The target is an Imm70 family immunity protein from Pseudomonadota.

Target sequence: MTIALKQENVITEIGPGGILHSLCSTIAYRLESGKWGEKYPLIMNGLYQGMLGQKDAGLALAEMQAIKEGLSQLKLDQVIWDIENPLQLPPWGLNVGGDLKNIDSYYVTTSGRNLVNEIIDNLESLKEFGGTLEIISYDGRPPVL

Starting minibinder sequence: DKVLYRKYFEYRFKDGDKIREVRLEVELRRTDDGLELYIESEGIEYLPDDILEYIKKRIEKMIERHR

This is the structural model for those sequences.
């Protein structure tokens, strides 16, 4: 199942849903002491589990920038595939490229873009252009129904 | 070439008795010759002018951010 970010009518493809779940699991485990959404509720509860409106964009952007800084301090072996099974390795392994140094750069979209940066870009667009930001199922052609 | 931006703009709306679907794929690349913008579209002729202008503003802002 492929997922994407949708900011109003603009769609940013992410890829398999497991990549975003792993990103959020790593945030919760490493940056929130295992307490999902305690430090970054707009990202972890708002965006990941719901929808953000323009009113939340500024605070969510601040959360995501702090998350980016925290992830940049983590080594690749600190990736959490699933917070409910912290020792489980990702299906794609840890061999994802020669130049990766930290977890900020580990998560890459289908188009080869840094996932953390795409989330930040979408939050900036939410702040500037209004409306909502949400995560959707996306298979490259939306269903008629 | 390095992909700097890749987004889809998608619109679905009722036009009389029909459902119109509009999709733009927008990609910005940095090449040896500078920035190059690629657009593929389906159904763009059905978009109202104010929506086209909104899309144009978003693309122009994206280009400015990567200049």
């Amino acid at each position: 199942m492929t997922i994407a970010l949708k900011q109003e009518n603009v769609i940013t493809e992410i890829g398999p849903g497991g990549i975003l779940h792993s990103l959020c699991s790593t945030i919760a485990y490493r940056l929130e002491s295992g307490k999902w959404g305690e430090k970054y509720p707009l990202i972890m509860n708002g965006l990941y589990q719901g929808m953000l409106g323009q009113k939340d964009a500024g605070l969510a952007l601040a959360e995501m920038q702090a998350i980016k800084e925290g992830l940049s301090q983590l080594k690749l072996d600190q990736v959490i595939w699933d917070i409910e099974n912290p020792l489980q390795l990702p299906p794609w392994g840890l061999n994802v490229g020669g130049d990766l140094k930290n977890i900020d750069s580990y998560y890459v979209t289908t188009s080869g873009r840094n996932l953390v940066n795409e989330i930040i870009d979408n939050l900036e667009s939410l702040k500037e252009f209004g409306g909502t930001l949400e995560i959707i199922s996306y298979d490259g052609r939306p269903p008629v129904l | 070439d390095k992909v700097l931006y890749r987004k889809y703009f998608e619109y679905r709306f009722k036009d009389g008795d029909k459902i119109r679907e509009v999709r733009l794929e927008v990609e910005l690349r940095r090449t040896d010759d500078g920035l190059e913008l690629y657009i593929e579209s389906e159904g763009i002729e059905y978009l109202p002018d104010d929506i086209l202008e909104y899309i144009k503003k978003r693309i122009e802002k994206m280009i400015e951010r990567h200049r």

All structures and binding effects here are computational predictions, not experimental measurements.

## Mutant 1: R23A and E42A

R23, on the binder's second strand, hydrogen bonds to the target's Y138 and G140 backbone. E42, on its third strand, has no lasting contact. With R23A and E42A, predicted interaction with the target is favoured, and this mutant becomes the reference.

A23 now packs against the target's P142 and L145, and A42 against V144. The binder's Y8 and E21 also gain contacts with this tail. Removing two long, charged side chains probably makes room for these nonpolar residues on the sheet, though neither mutation can be credited alone.

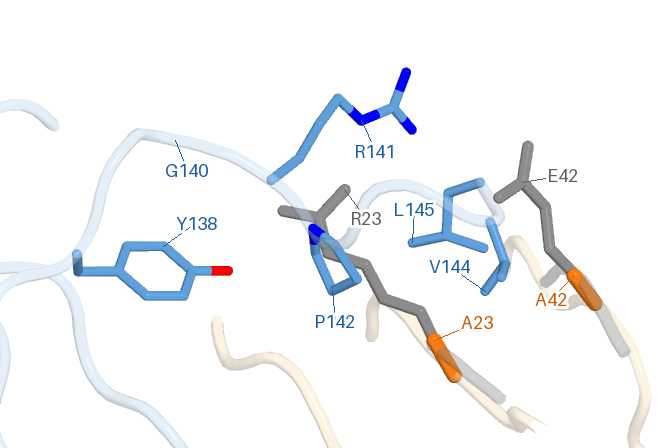
R23A and E42A near the target's Y138, P142, V144 and L145, with old side chains gray, new ones orange and target residues blue. Dashes in these pictures mark polar contacts in a single prediction; some don't hold up in repeat predictions, and the text doesn't count them.

## Mutant 2: E21T and R58A

The binder's E21 lies against the target's V144. Its helix residue R58 hydrogen bonds to the target's Q7 and S125 and rests on V10 and F129. The predicted result is a large loss relative to the reference.

No reliable binding arrangement emerges. Alanine can replace neither arginine's reach nor its hydrogen bonds, a plausible cause, but E21T may contribute.

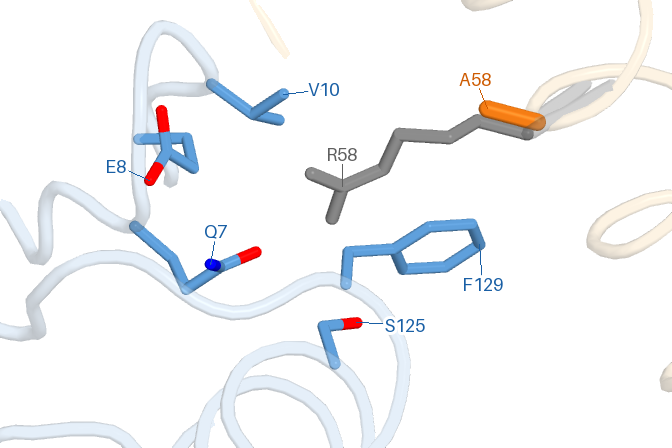
R58A overlaid on the reference pose, near the target's Q7, V10, S125 and F129.

## Mutant 3: A23P and E25Q

On the binder's second strand, A23 touches the target's P142 and L145, and E25 forms a salt bridge with R141. The mutant is modelled as a severely compromised binder.

Its placement is uncertain. Proline lacks a backbone NH and may distort the strand supporting the target's tail. Glutamine removes a charge, whose separate effect is unknown.

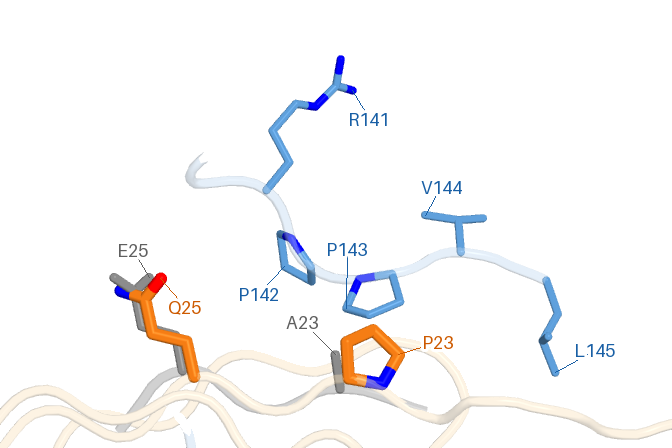
A23P and E25Q near the target's R141, P142 and L145.

## Mutant 4: E21I and R65K

The binder's E21 contacts the target's V144, while R65, late in the helix, pairs with D121. Under these mutations, predicted interaction is disfavoured.

K65 forms salt bridges with the target's D121 and E124, but I21 has no steady contact, and the binder's Y8 loses L145. A looser hold on the tail is the likelier explanation.

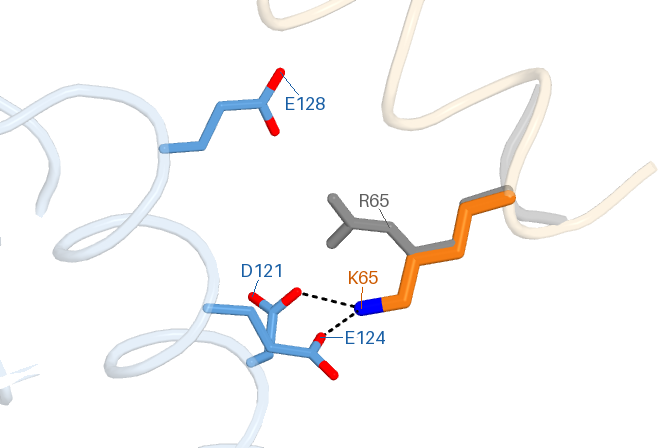
R65K near the target's D121, E124 and E128.

## Mutant 5: E21K and A42E

The binder's E21 and A42 both pack against the target's V144. Computed binding falls far below the reference.

K21 makes no consistent contact, and the restored E42 only grazes the target's V144 and L145. The binder's Y8 and E10 lose packing too. Glutamate probably suits this nonpolar spot poorly, although the charge reversal at 21 confounds the comparison.

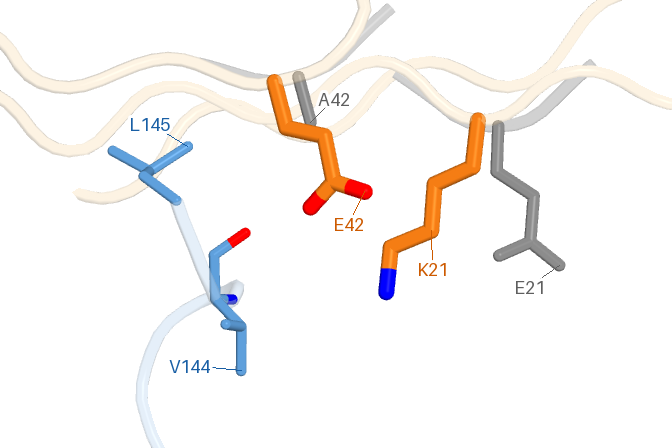
A42E and E21K near the target's V144 and L145.

## Mutant 6: L24G and E40I

The binder's L24 only brushes the target's L145, while E40, on the third strand, forms a salt bridge with R141. This mutant is predicted to be a much poorer binder.

It has no dependable pose. Isoleucine cannot pair with arginine, and glycine may destabilize the binder's sheet.

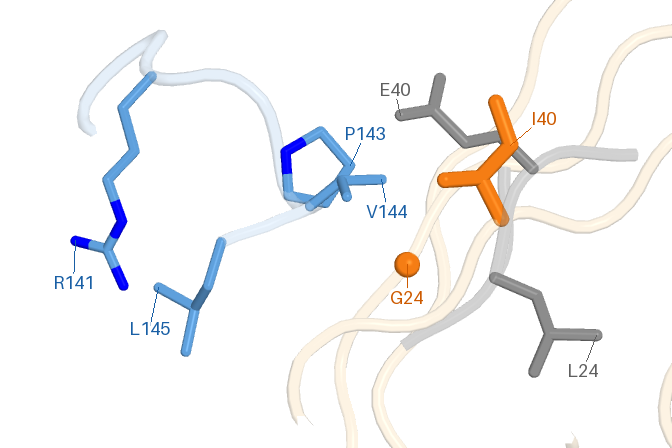
E40I and L24G near the target's R141, V144 and L145.

## Mutant 7: Y8H, V22F and E25F

Y8, on the binder's first strand, pairs through its backbone with the target's I11 and packs against Y138, R141, P142 and L145. The binder's V22 skims V144, and E25 pairs with R141. Interaction is strongly disfavoured in the prediction.

H8 keeps the backbone pairing and contacts the target's I11 and Y138, but loses the tail. Neither phenylalanine finds a steady partner, and the binder's E40 loses its salt bridge. The smaller, more polar ring may support the tail less well.

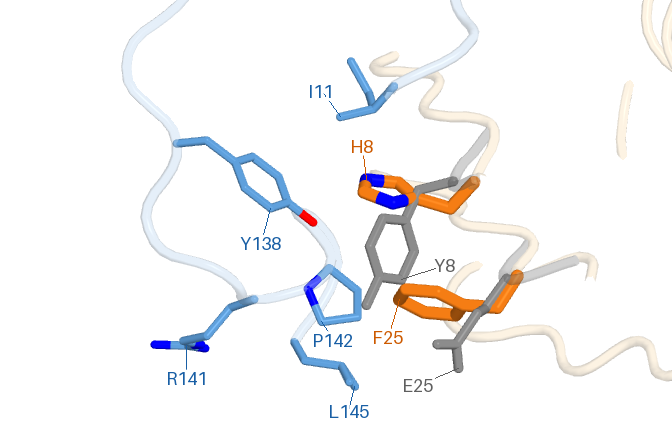
Y8H and E25F near the target's I11, Y138, R141, P142 and L145.

## Mutant 8: F9Y and K61Y

F9, on the binder's first strand, rests on the target's V10. Its helix residue K61 packs against E128 and forms a salt bridge with it. The outcome is a predicted gain, and both mutations enter the reference.

Y9 keeps the same contact. Y61 lies against the target's E128 and F129, and the binder's R65 gains a salt bridge with E124. Aromatic packing plausibly outweighs the lost lysine charge pair, though F9Y may also help.

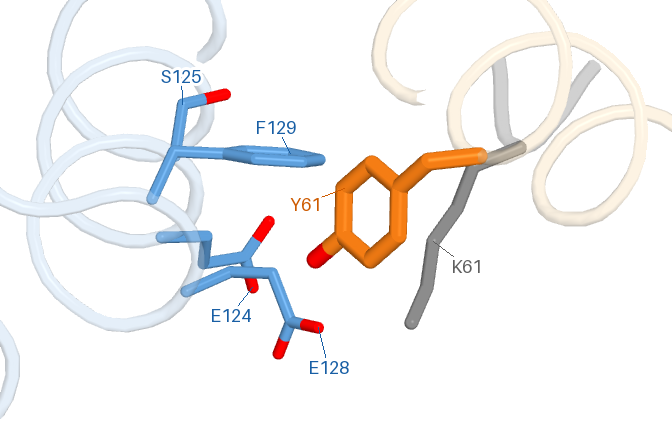
K61Y near the target's E124, E128 and F129.

## Mutant 9: E10D and E40Q

The binder's E10 makes backbone hydrogen bonds with the target's N9, packs against I11 and P142, and hydrogen bonds to Y138. Its E40 pairs with R141. The mutant behaves in the model as a badly compromised binder.

D10 keeps only the backbone bonds, Q40 loses the salt bridge, and the binder's Y8, A23 and A42 all shed tail contacts. Aspartate appears too short, and glutamine lacks the charge that may tether the tail.

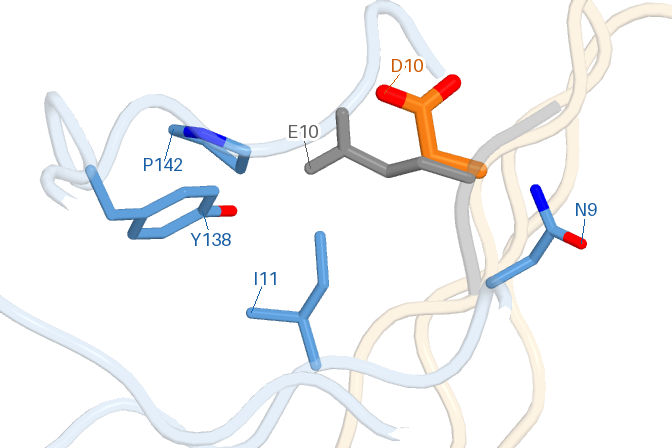
E10D near the target's N9, I11, Y138 and P142.

## Mutant 10: A23D and R65M

The binder's A23 sits against the target's P142 and L145, and R65 pairs with E124. With this pair of mutations, predicted interaction is heavily disfavoured.

The complex cannot be modelled confidently. Aspartate would put a charge against nonpolar residues, while methionine removes one beside an acidic helix. Either could be costly.

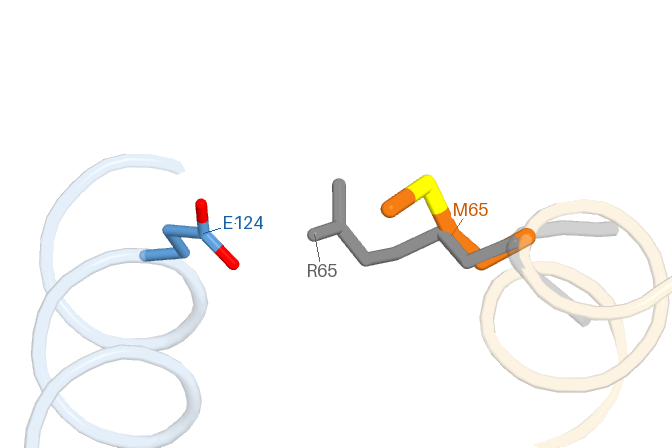
R65M overlaid on the reference pose, near the target's E124.

## Mutant 11: K7L and Y9W

The binder's K7 packs against the target's V10, hydrogen bonds to T12, and forms salt bridges with E118 and D121. Its Y9 also touches V10. The computed result is a steep loss against the reference.

No credible pose is found. Leucine cannot make lysine's polar interactions, and tryptophan may crowd the paired strands.

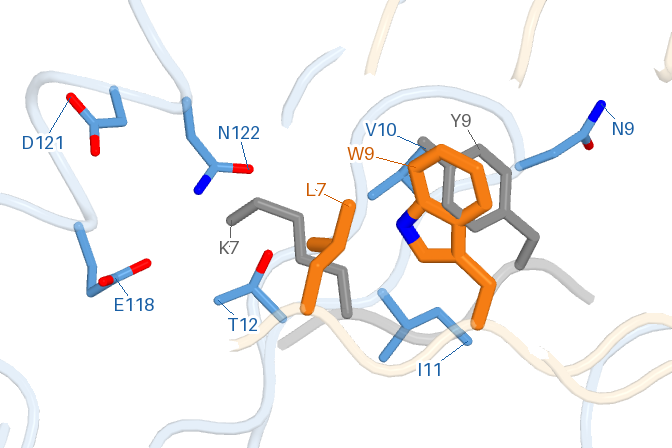
K7L and Y9W near the target's V10, T12, E118 and D121.

## Mutant 12: K7R and Y11F

The binder's K7 links the target's V10 and T12 with E118 and D121, while Y11 rests against N9. This mutant is expected to bind far less well.

R7 and F11 retain those contacts, but R7 comes close to the target's positive R113, and the binder's Y8 and A23 lose L145. Repulsion may contribute, though the missing tyrosine hydroxyl cannot be excluded.

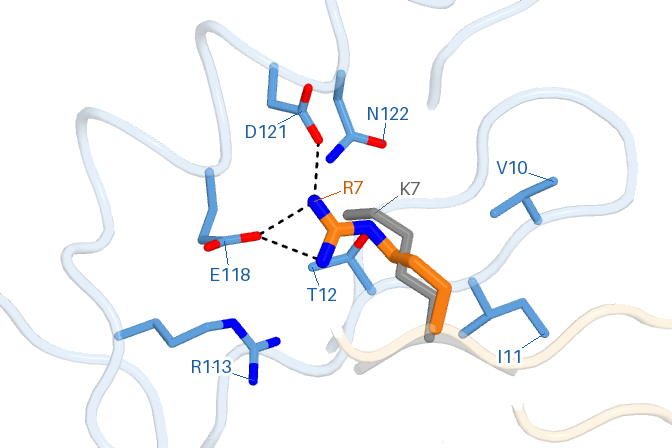
K7R near the target's T12, R113, E118 and D121.

## Mutant 13: L4M, L24W and E40V

The binder's L4 makes a backbone hydrogen bond to the target's R113, L24 lightly touches L145, and E40 pairs with R141. Modelled interaction is sharply disfavoured.

M4 keeps its bond, W24 has no stable contact, and V40 trades the salt bridge for packing on the target's L145. Despite some new contacts elsewhere, the binder's K7 loses D121, Y8 loses L145, and E10 loses its bond to Y138. Nonpolar packing at 40 may be a poor substitute for charge.

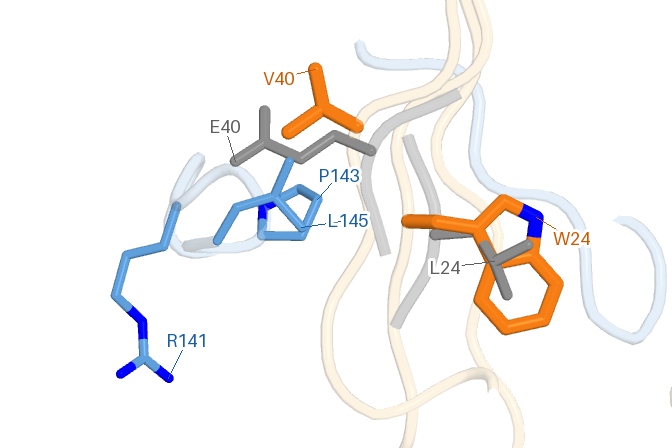
E40V and L24W near the target's R141 and L145.

## Mutant 14: E21Y, L24Y and R58L

The binder's E21 and L24 border the target's V144 and L145, respectively. Its R58 hydrogen bonds to Q7 and packs against V10 and F129. Predicted binding ends up well below the reference.

The pose is unresolved. Leucine cannot hydrogen bond as arginine does, but two added tyrosines might also disturb the sheet.

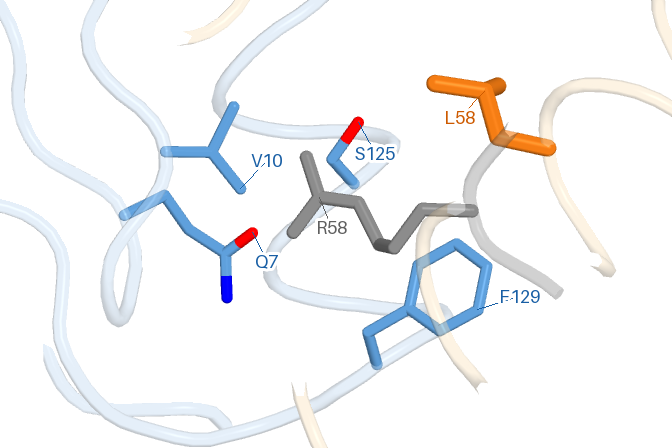
R58L overlaid on the reference pose, near the target's Q7, V10 and F129.

## Mutant 15: E10G, A42V and Y61V

The binder's E10 engages the target's N9, I11, Y138 and P142. Its A42 touches V144, and Y61 covers E128 and F129. The model gives a greatly compromised binder.

No arrangement is convincing. The mutations remove a connecting side chain, add bulk beside the tail and eliminate a ring, so the cause cannot be assigned.

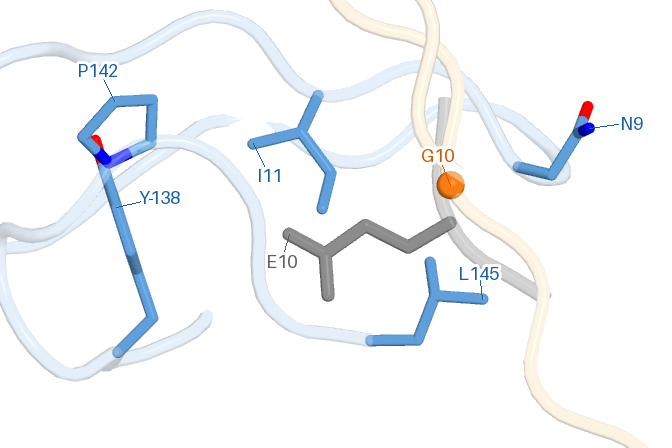
E10G near the target's N9, I11, Y138 and P142.

## Mutant 16: Y5F and A42V

The binder's Y5 has only glancing contact with the target's V10 and R113, and A42 packs against V144. Here computed interaction is strongly disfavoured.

The binder again lacks a reliable placement. Since Y5F removes only a hydroxyl at a marginal contact, crowding by the branched valine is the likelier cause.

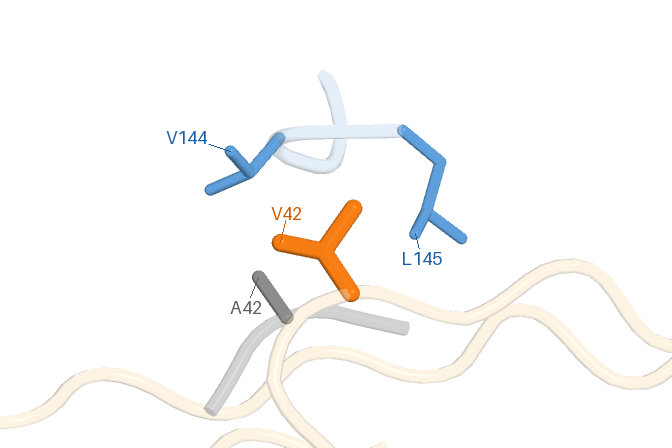
A42V near the target's V144 and L145.

## Mutant 17: L4M, Y5W and Y9W

Along the binder's first strand, L4 bonds through its backbone to the target's R113, Y5 skims V10 and R113, and Y9 rests on V10. The prediction is a large loss relative to the reference.

The new residues keep similar contacts, but the binder's V3 loses its bond to R113, Y8 loses L145, and E10 loses its bond to Y138. The larger rings may shift the strand.

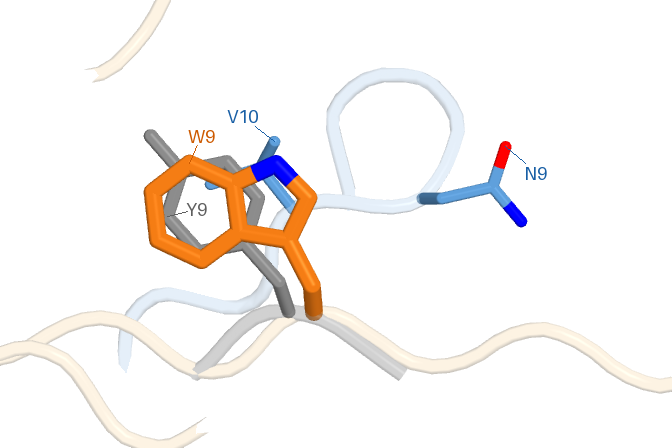
Y9W near the target's N9 and V10.

## Mutant 18: V3L, E25L and Y61F

The binder's V3 makes a backbone hydrogen bond to the target's R113, E25 pairs with R141, and Y61 packs against E128 and F129. The mutant is predicted to be an improved binder and becomes the reference.

L3 adds packing against the target's R113, F61 keeps the ring contacts, and the binder's E10 gains packing on Y138. L25 only brushes R141 and L145. The added packing may explain the gain. In this combination, both the salt bridge at 25 and the hydroxyl at 61 are dispensable.

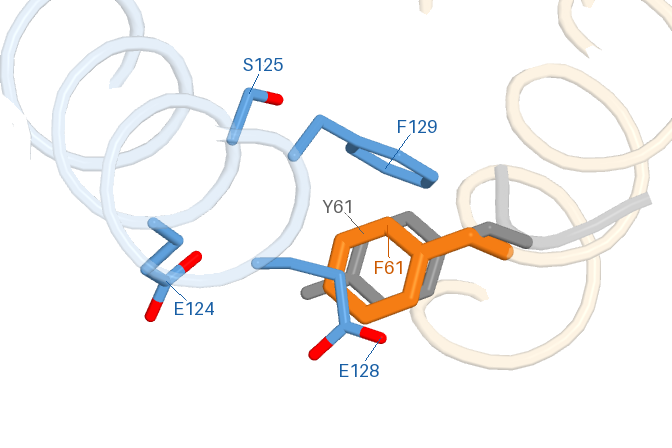
Y61F near the target's E128 and F129.

## Mutant 19: L24I and K57R

The binder's L24 and helix residue K57 make slight contact with the target's L145 and F129, respectively. With L24I and K57R, predicted interaction is disfavoured.

R57 packs against the target's F129, and the binder's F61 reaches E124, but I24 has no persistent contact. The binder's K7 and E40 lose their salt bridges to D121 and R141, which probably outweighs the new packing.

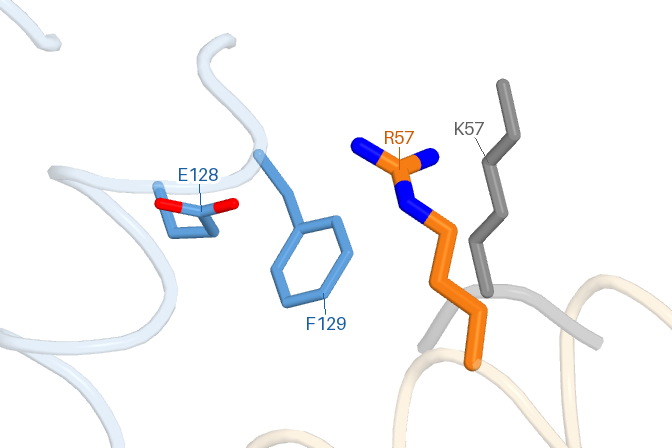
K57R near the target's E128 and F129.

## The resulting design

Mutant 18 is the best overall, with a confidently modelled interface and far better predicted binding than the start. It carries V3L, F9Y, R23A, E25L, E42A and K61F.

Final sequence: DKLLYRKYYEYRFKDGDKIREVALLVELRRTDDGLELYIESAGIEYLPDDILEYIKKRIEFMIERHR

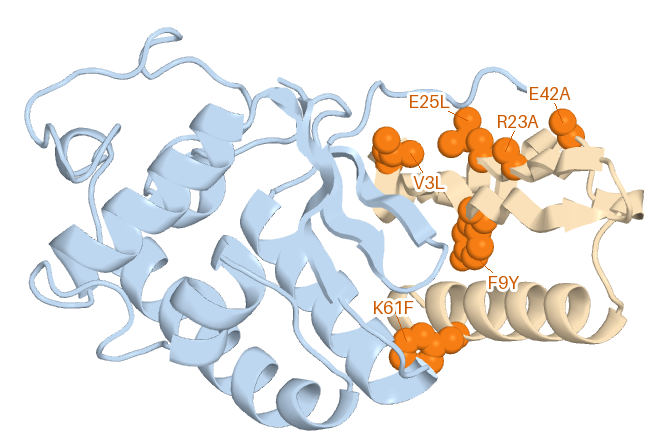
The final complex, with the target pale blue, the binder pale orange and side chains that differ from the start as orange spheres.

## What the predictions favour

Every mutant combines mutations, so preferences at single positions remain inferences.

The predictions favour a binder strand paired with the target's N9 and I11 through the backbones of E10 and Y8. Tyrosine at 8 and glutamate at 10 also reach the target's Y138 and tail. Lysine at 7 suits the target's E118 and D121, and leucine at 3 packs against R113.

The target's nonpolar P142, V144 and L145 appear to want room on the binder's sheet, with alanines at 23 and 42. The binder's E21 packs alongside, and E40 pairs with the target's R141. Loss of contact between the binder's Y8 and the target's L145 recurs among the poorer mutants.

On the binder's helix, the favoured set is Y54 and an aromatic residue at 61 against the target's F129, R58 reaching Q7, and a positive residue at 65 facing E124.

The predictions argue against bulk or charge at binder positions 23 and 42, proline at 23, tryptophan at 9, a shorter side chain at 10, and removing the charge at 7, 40 or 58. Every mutant replacing E21 or L24 also fares worse, although L24's slight target contact does little to explain why.